# Fitting a minibinder to a DUF3223 protein

The target surface covered by this 83-residue minibinder combined two helical stretches, one bearing a proline, a tryptophan and a lysine, with a loop carrying a phenylalanine. It belongs to a DUF3223 domain-containing protein from Streptomyces phaeochromogenes.

Target sequence: MAKVWVGTREFPSKASVTAEYQRILAKYPGDAAAVPAGSQRVTGSDDEAFIRDLIASHPDIVEKTGSGIDHFEVRHYDFGTRGVCLVRTDGTDIDVSLPWSVKHLPTTPPQ

Starting binder: QSLLELLYEIFDDEEEREIILEILSEVAEEFYEKGGAEHVVEYLSLIDELVFEYFPKASEKKFNEYRSFLNKALLELIEEAEQ

Predicted starting complex, target first:
């Protein structure tokens, strides 16, 4: 298992990053019965910083950011999974795949 | 609609269908070893890693389709085991 980095934070594997973001998203349960509309804003500053650092690895993050990131929301999808919606400063929003972001995490230390 | 019928509706490529079935078998085996539904987060991580391994060149759209199908199949297996 190759080590990966989320921002400057080292993780022993992609699976360990997956476990960490799932732990974070579980703090924002929203209304799971209202799929997909039952979302909850990410309010913890450390949680928000981790999500920002994680999605920075998404290949299309520049396009997805658009006007700028205002905040994140945790949304529920089919089959009981949680994901992140990026809400832009102009009020539009877009889903950002965290599993896809994990796939593209750097395997070398930041520098 | 059965998971096999859905498999044939979603995945046109015979090679993709065979890979998905192999992943389902691996996930089911890991689920049995982990002792059931309390490991939901762990099986989601397993699904992601197996899709990374078996489909390293997949587009994001295809990756999400594979994950969605596997999650559905696994949730149905869990529901059946709890009856």
């Amino acid at each position: 298992m190759a080590k990966v980095w989320v921002g400057t934070r080292e993780f022993p594997s992609k699976a360990s990053v997956t476990a960490e973001y799932q732990r974070i998203l579980a703090k924002y349960p929203g209304d799971a019965a209202a799929v997909p509309a039952g979302s909850q804003r990410v309010t913890g500053s450390d949680d928000e910083a981790f999500i920002r650092d994680l999605i920075a690895s998404h290949p299309d993050i520049v396009e997805k950011t658009g006007s700028g990131i205002d905040h994140f929301e945790v949304r529920h999808y089919d089959f009981g999974t949680r994901g992140v919606c990026l809400v832009r400063t102009d009020g539009t929003d877009i889903d950002v795949s965290l599993p896809w972001s994990v796939k593209h995490l750097p395997t070398t230390p930041p520098q | 609609q059965s998971l096999l019928e859905l498999l044939y509706e979603i995945f046109d490529d015979e090679e993709e269908r065979e890979i998905i079935l192999e992943i389902l078998s691996e996930v089911a085996e890991e689920f049995y070893e982990k002792g059931g539904a309390e490991h939901v987060v762990e099986y989601l991580s397993l699904i992601d890693e197996l899709v990374f391994e078996y489909f390293p060149k997949a587009s994001e759209k295809k990756f999400n389709e594979y994950r969605s199908f596997l999650n559905k199949a696994l949730l149905e297996l869990i529901e059946e085991a709890e009856q």

All structures were computed, and every verdict on binding came from a prediction about the interface, not a measurement.

Initially, the binder's third helix met target Gln22, Thr81 and Lys103, while its fourth lay against target His58, Phe79, Pro99 and Trp100. Each round applied swaps to the current lead, the best binder so far, and was judged against it.

Round 1. Leu44→Tyr, Phe52→Asp and Lys72→Tyr together were predicted to improve binding. In helix 3, Asp52 kept the old contact with target Lys103 and added a salt bridge, a plausible benefit of pairing opposite charges. Tyr44 gave up leucine's contact with target Thr81 and only grazed Gln22. In helix 4, Tyr72 stayed against target Phe79, which gained binder Leu6 and Ile10 as neighbours and lost Leu75. No single swap could be credited, and all three were carried forward.

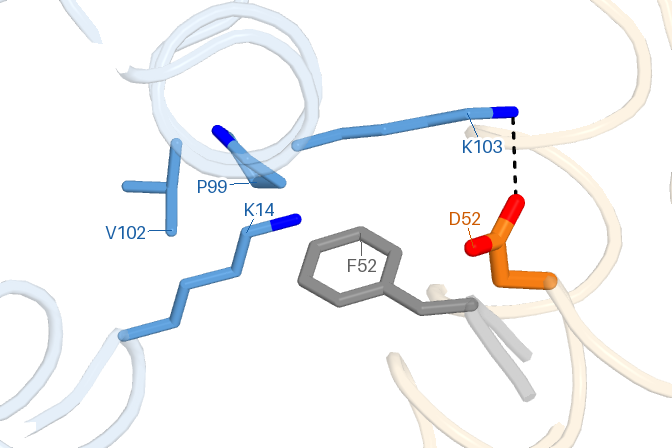
Phe52→Asp, with the old side chain gray, the new one orange, and target Lys14, Pro99, Val102 and Lys103 blue. Each close-up shows one of several predicted models, with close polar atoms joined by dashes; only those that persist from model to model count as bonds in the text.

Round 2. With Glu33→Lys and Ser45→Arg, predicted binding was far weaker. Ser45 in helix 3 had rested on target Ala15, while Glu33 in helix 2 had no lasting contact. The variant could not be placed reliably on the target, leaving the cause open.

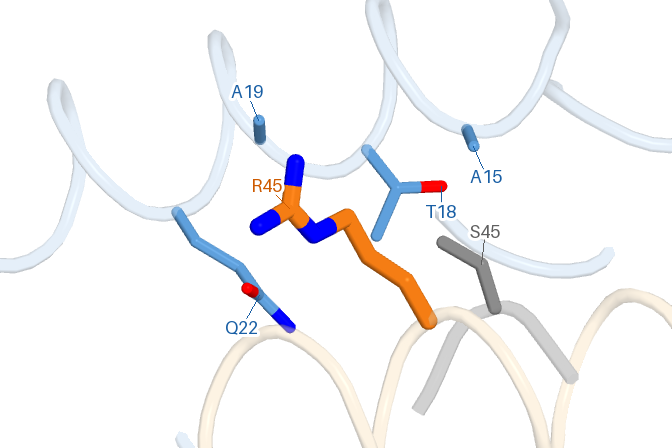
Ser45→Arg beside target Ala15, Thr18, Ala19 and Gln22.

Round 3. Ser45→Gly and Glu60→Lys sent computed binding sharply down. The binder's Glu60, in helix 4, had hydrogen-bonded to target His58 and leaned on Trp100. Lysine might have eased repulsion from the target's nearby Asp60, yet no dependable complex emerged. Losing the hydrogen bond, or loosening helix 3 with glycine, may have mattered more.

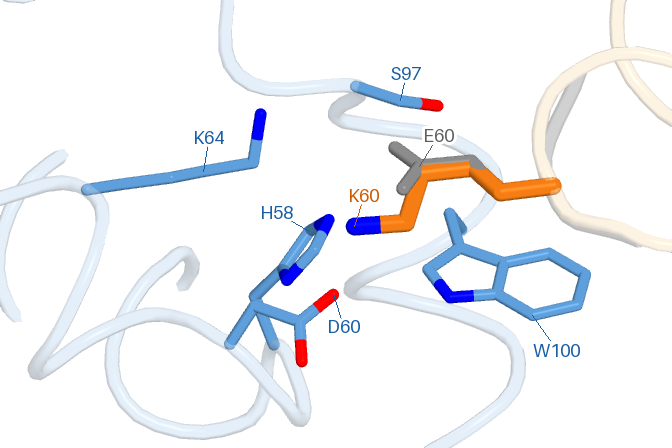
Glu60→Lys laid onto the earlier design's pose, near target His58, Asp60 and Trp100.

Round 4. Asp52→Glu, Asn64→Leu and Phe69→Met were predicted to impair binding severely, and the binder's placement became uncertain. Glutamate kept the charge that had paired with target Lys103, but on a longer arm. In helix 4, leucine's side chain could not reproduce a hydrogen bond to target Ser97, and methionine replaced a ring that had brushed Phe79. Any of these could have contributed.

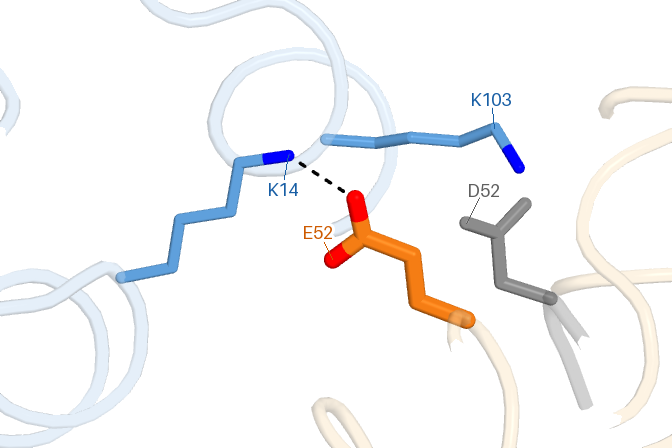
Asp52→Glu with target Lys14 and Lys103.

Round 5. After Leu6→Phe and Asp52→Val, predicted binding was much weaker. Valine could not form the salt bridge to target Lys103, and a larger residue in helix 1 might have crowded target Phe79. Without a trustworthy bound structure, both explanations remained guesses.

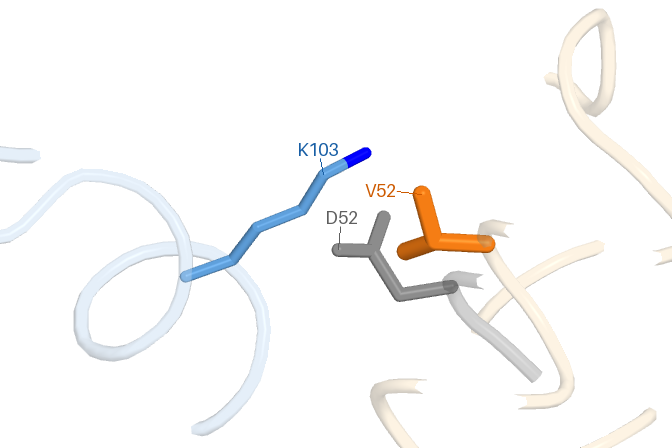
Asp52→Val next to target Lys103.

Round 6. Val41→Met, Glu49→Pro and Asp52→Asn, all in helix 3, were predicted to diminish binding greatly. No convincing arrangement was found. Val41 had touched target Ala19, and asparagine removed the charge facing Lys103. Binder Glu49 had no steady partner, but proline may have disrupted its helix.

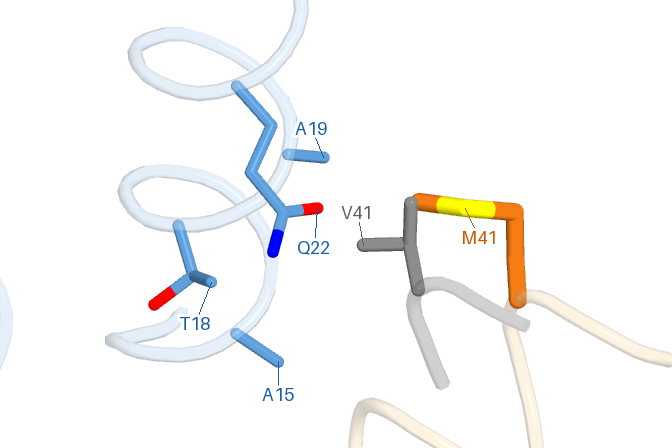
Val41→Met among target Ala15, Thr18, Ala19 and Gln22.

Round 7. Ile10→Ser and Arg67→Phe were predicted to boost binding greatly. Ser10 in helix 1 stayed against target Phe79. Phe67 in helix 4 kept arginine's contact with target Pro99 and also reached Thr18, suggesting that a neutral ring suited the nonpolar parts of those residues. Elsewhere, binder Phe11 joined the group around target Phe79, and binder Val41 moved from target Ala19 to Ala15 and Ser16. Both swaps entered the current lead, their separate contributions unknown.

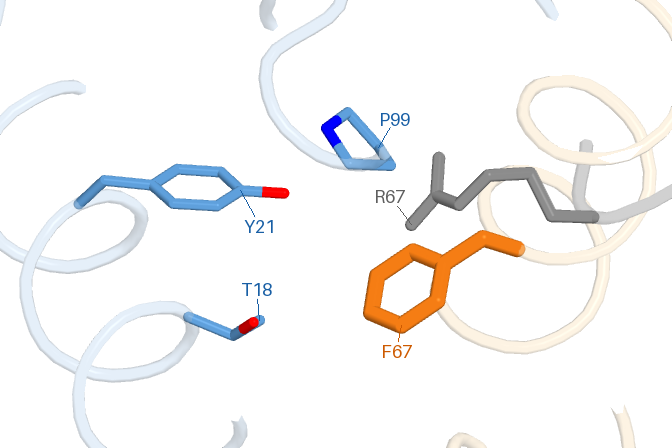
Arg67→Phe with target Thr18, Tyr21 and Pro99.

Round 8. Glu26→Lys, Ser45→Arg and Asn64→Ser left computed binding essentially unchanged. Position 26 in helix 2 had no steady contact either way, Arg45 settled against target Met1, which serine had only skimmed, and Ser64 preserved the hydrogen bond to target Ser97. The swaps were not kept.

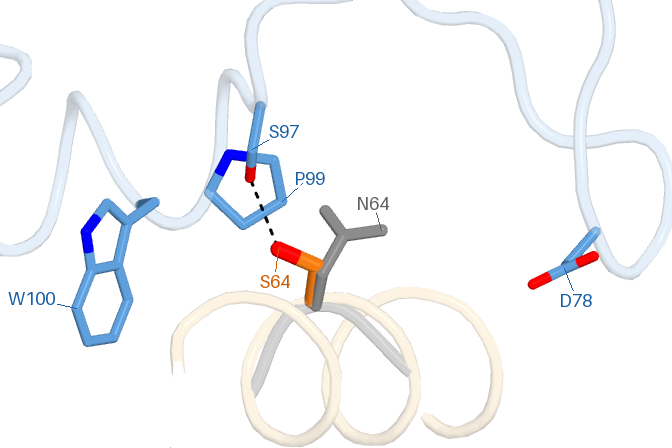
Asn64→Ser near target Asp78, Ser97, Pro99 and Trp100.

Round 9. Computed binding went far down with Tyr32→Arg, Ser45→Arg and Asp48→Asn. Position 32 in helix 2 remained without a stable partner, and Arg45 again met target Met1. In helix 3, Asp48 had grazed target Lys14 and Ala15, whereas Asn48 grazed only Lys14. These small changes explained little, though a lost attraction to that lysine was possible.

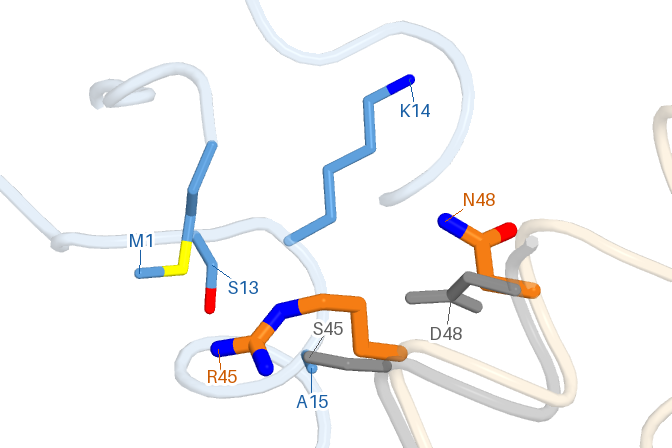
Ser45→Arg and Asp48→Asn beside target Met1, Ser13, Lys14 and Ala15.

Round 10. Glu49→Phe, Asp52→Trp and Ser59→Leu made predicted binding far weaker, with no reliable fit to the target. Three polar side chains became hydrophobic, including loop residue Ser59, which had lightly touched target Trp100. Removing the charge that paired with target Lys103 may have been part of the cost.

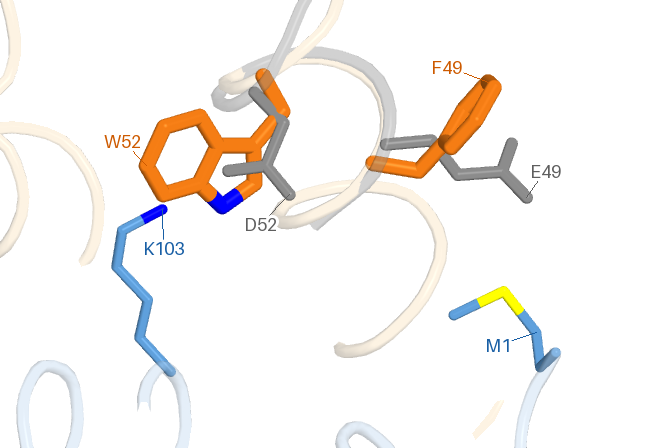
Asp52→Trp and Glu49→Phe laid onto the earlier design's pose, with target Met1 and Lys103.

Round 11. Phe11→Ile, Tyr44→Met and Phe63→Trp were predicted to impair binding heavily. In the current lead, loop residue Phe11 lay on target Phe79, Tyr44 covered target Ala15, Thr18, Ala19 and Gln22, and Phe63 in helix 4 nestled against target Pro99, Trp100 and Lys103. Reshaping three aromatic contacts at once probably spoiled the fit, although the new complex was too uncertain to show how.

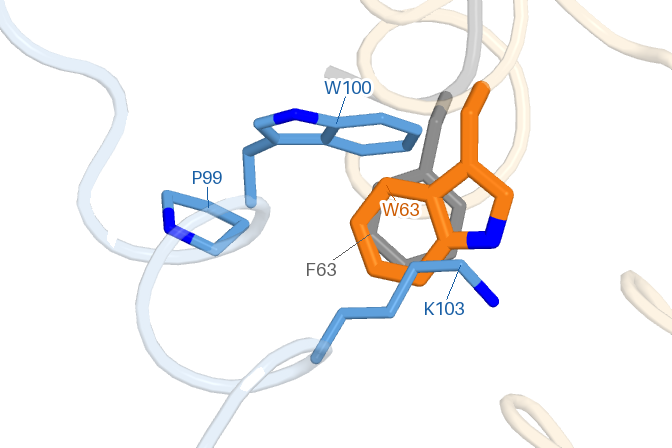
Phe63→Trp with target Pro99, Trp100 and Lys103.

Round 12. With Val41→Ile, Phe63→Asp and Phe67→Met, computed binding dropped steeply. Ile41 retained valine's contacts with target Ala15 and Ser16. Asp63 gained a salt bridge to target Lys103 but left Pro99, while Met67 no longer reached target Thr18. The new charge pair apparently could not make up for the lost aromatic packing.

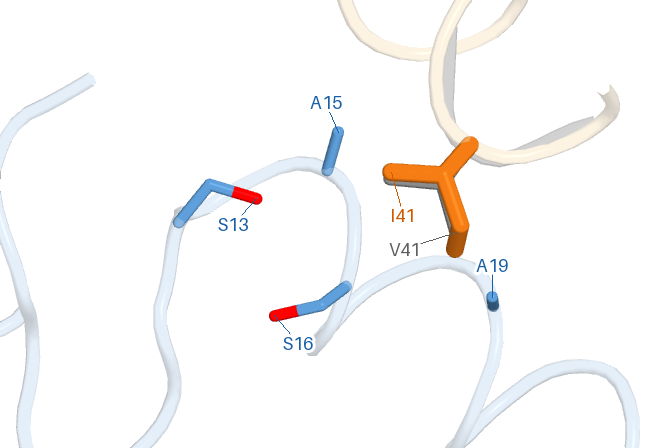
Val41→Ile near target Ser13, Ala15, Ser16 and Ala19.

Round 13. Asp48→Asn and Asn71→Gln were predicted to diminish binding sharply. Position 71 in helix 4 kept its faint contacts with target Gln22 and Thr81. Those of position 48 shifted from target Lys14 and Ala15 to Pro99, Val102 and Lys103. Binder Val41 and Tyr44 both lost target Ala15, suggesting that helix 3 had slipped.

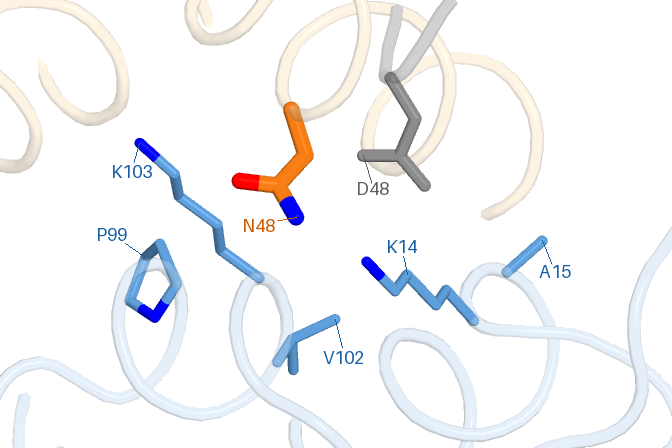
Asp48→Asn with target Lys14, Ala15, Pro99, Val102 and Lys103.

Round 14. Pairing Ser45→Arg with Asp48→Asn gave much weaker predicted binding. Arg45 rested on target Met1, while Asn48 left target Lys14 and Ala15 and just reached Thr18. Since Arg45 had been tolerated in round 8, and all three variants containing Asn48 fared badly, the loss of Asp48 was the likelier cause, though it was never tested alone.

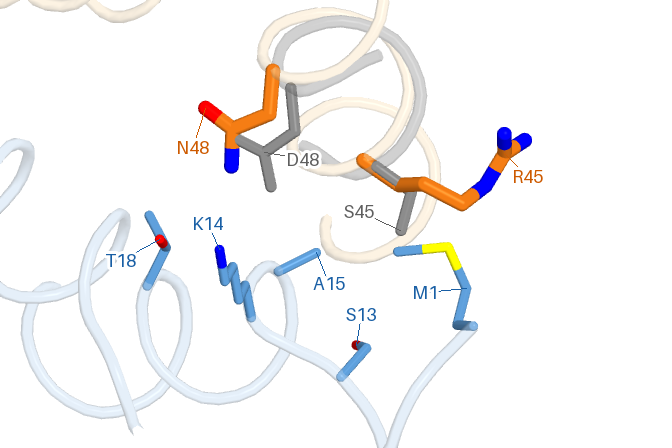
Ser45→Arg and Asp48→Asn near target Met1, Lys14, Ala15 and Thr18.

Round 15. Ser10→Ala, Phe11→Val and Phe63→Gln drove computed binding far down. Both smaller residues lost their hold on target Phe79. Gln63 kept target Trp100 and Lys103 but, like Asp63 earlier, lost Pro99, and binder Phe67 parted from target Thr18. Thinner coverage of two hydrophobic patches was a plausible reason.

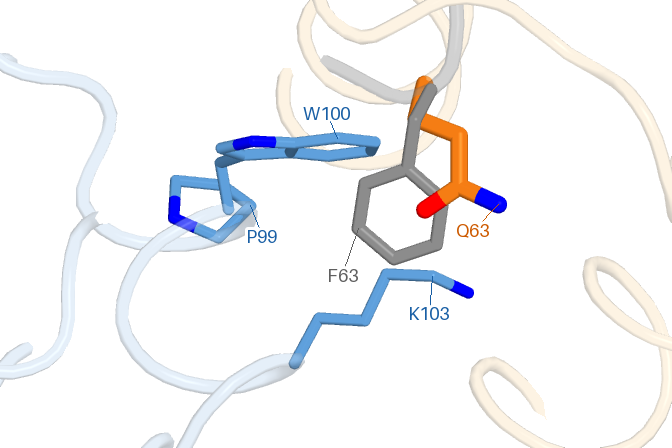
Phe63→Gln beside target Pro99, Trp100 and Lys103.

Round 16. Phe11→Tyr, Glu49→Asp and Glu60→Lys were predicted to impair binding severely, leaving no credible docking. Tyrosine added a hydroxyl to a ring that had met target Phe79, and position 49 had lacked steady contacts. As in round 3, lysine displaced the hydrogen-bond partner of target His58, making it a suspect without isolating it.

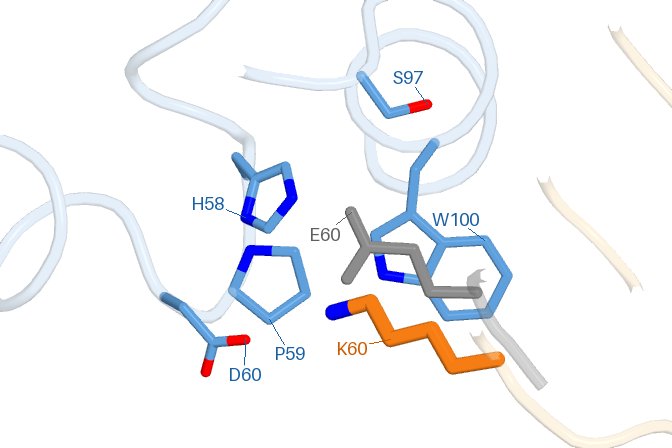
Glu60→Lys laid onto the earlier design's pose, with target His58, Asp60, Ser97 and Trp100.

The best design overall came from round 7. It carried Ile10→Ser, Leu44→Tyr, Phe52→Asp, Arg67→Phe and Lys72→Tyr, with a confidently modelled interface and far stronger predicted binding than the start.

Final binder: QSLLELLYESFDDEEEREIILEILSEVAEEFYEKGGAEHVVEYYSLIDELVDEYFPKASEKKFNEYFSFLNYALLELIEEAEQ

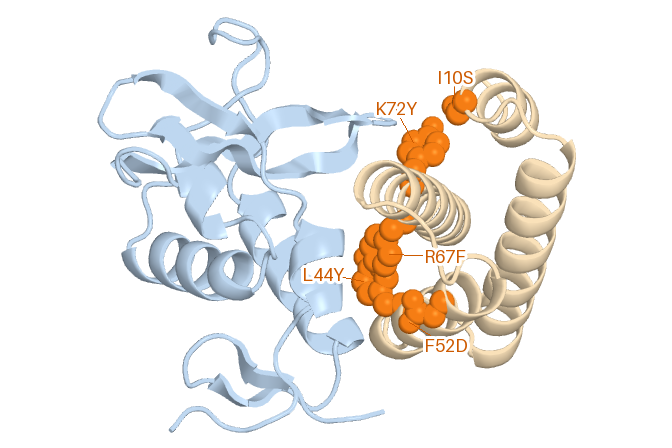
The final complex, with the target pale blue, the binder pale orange, and side chains that differ from the start as orange spheres.

For this target, the predictions favored broad aromatic packing: binder Phe63 and Phe67 around target Pro99, binder Tyr44 beside compact Val41 on the target helix running through Ala15, and binder Phe11, Phe69 and Tyr72 around target Phe79, joined by the binder's Leu6, Ser10 and Ser68. Among polar binder residues, they favored Asp52 opposite target Lys103, Glu60 at target His58, Asp48 near target Lys14, and a small hydrogen-bonding side chain at position 64 for target Ser97.

They disfavored designs that made binder position 63 polar, shrank Phe11, neutralized Asp48, replaced Asp52 or reversed the charge of Glu60. Because swaps always came in groups, each of these preferences remained an inference.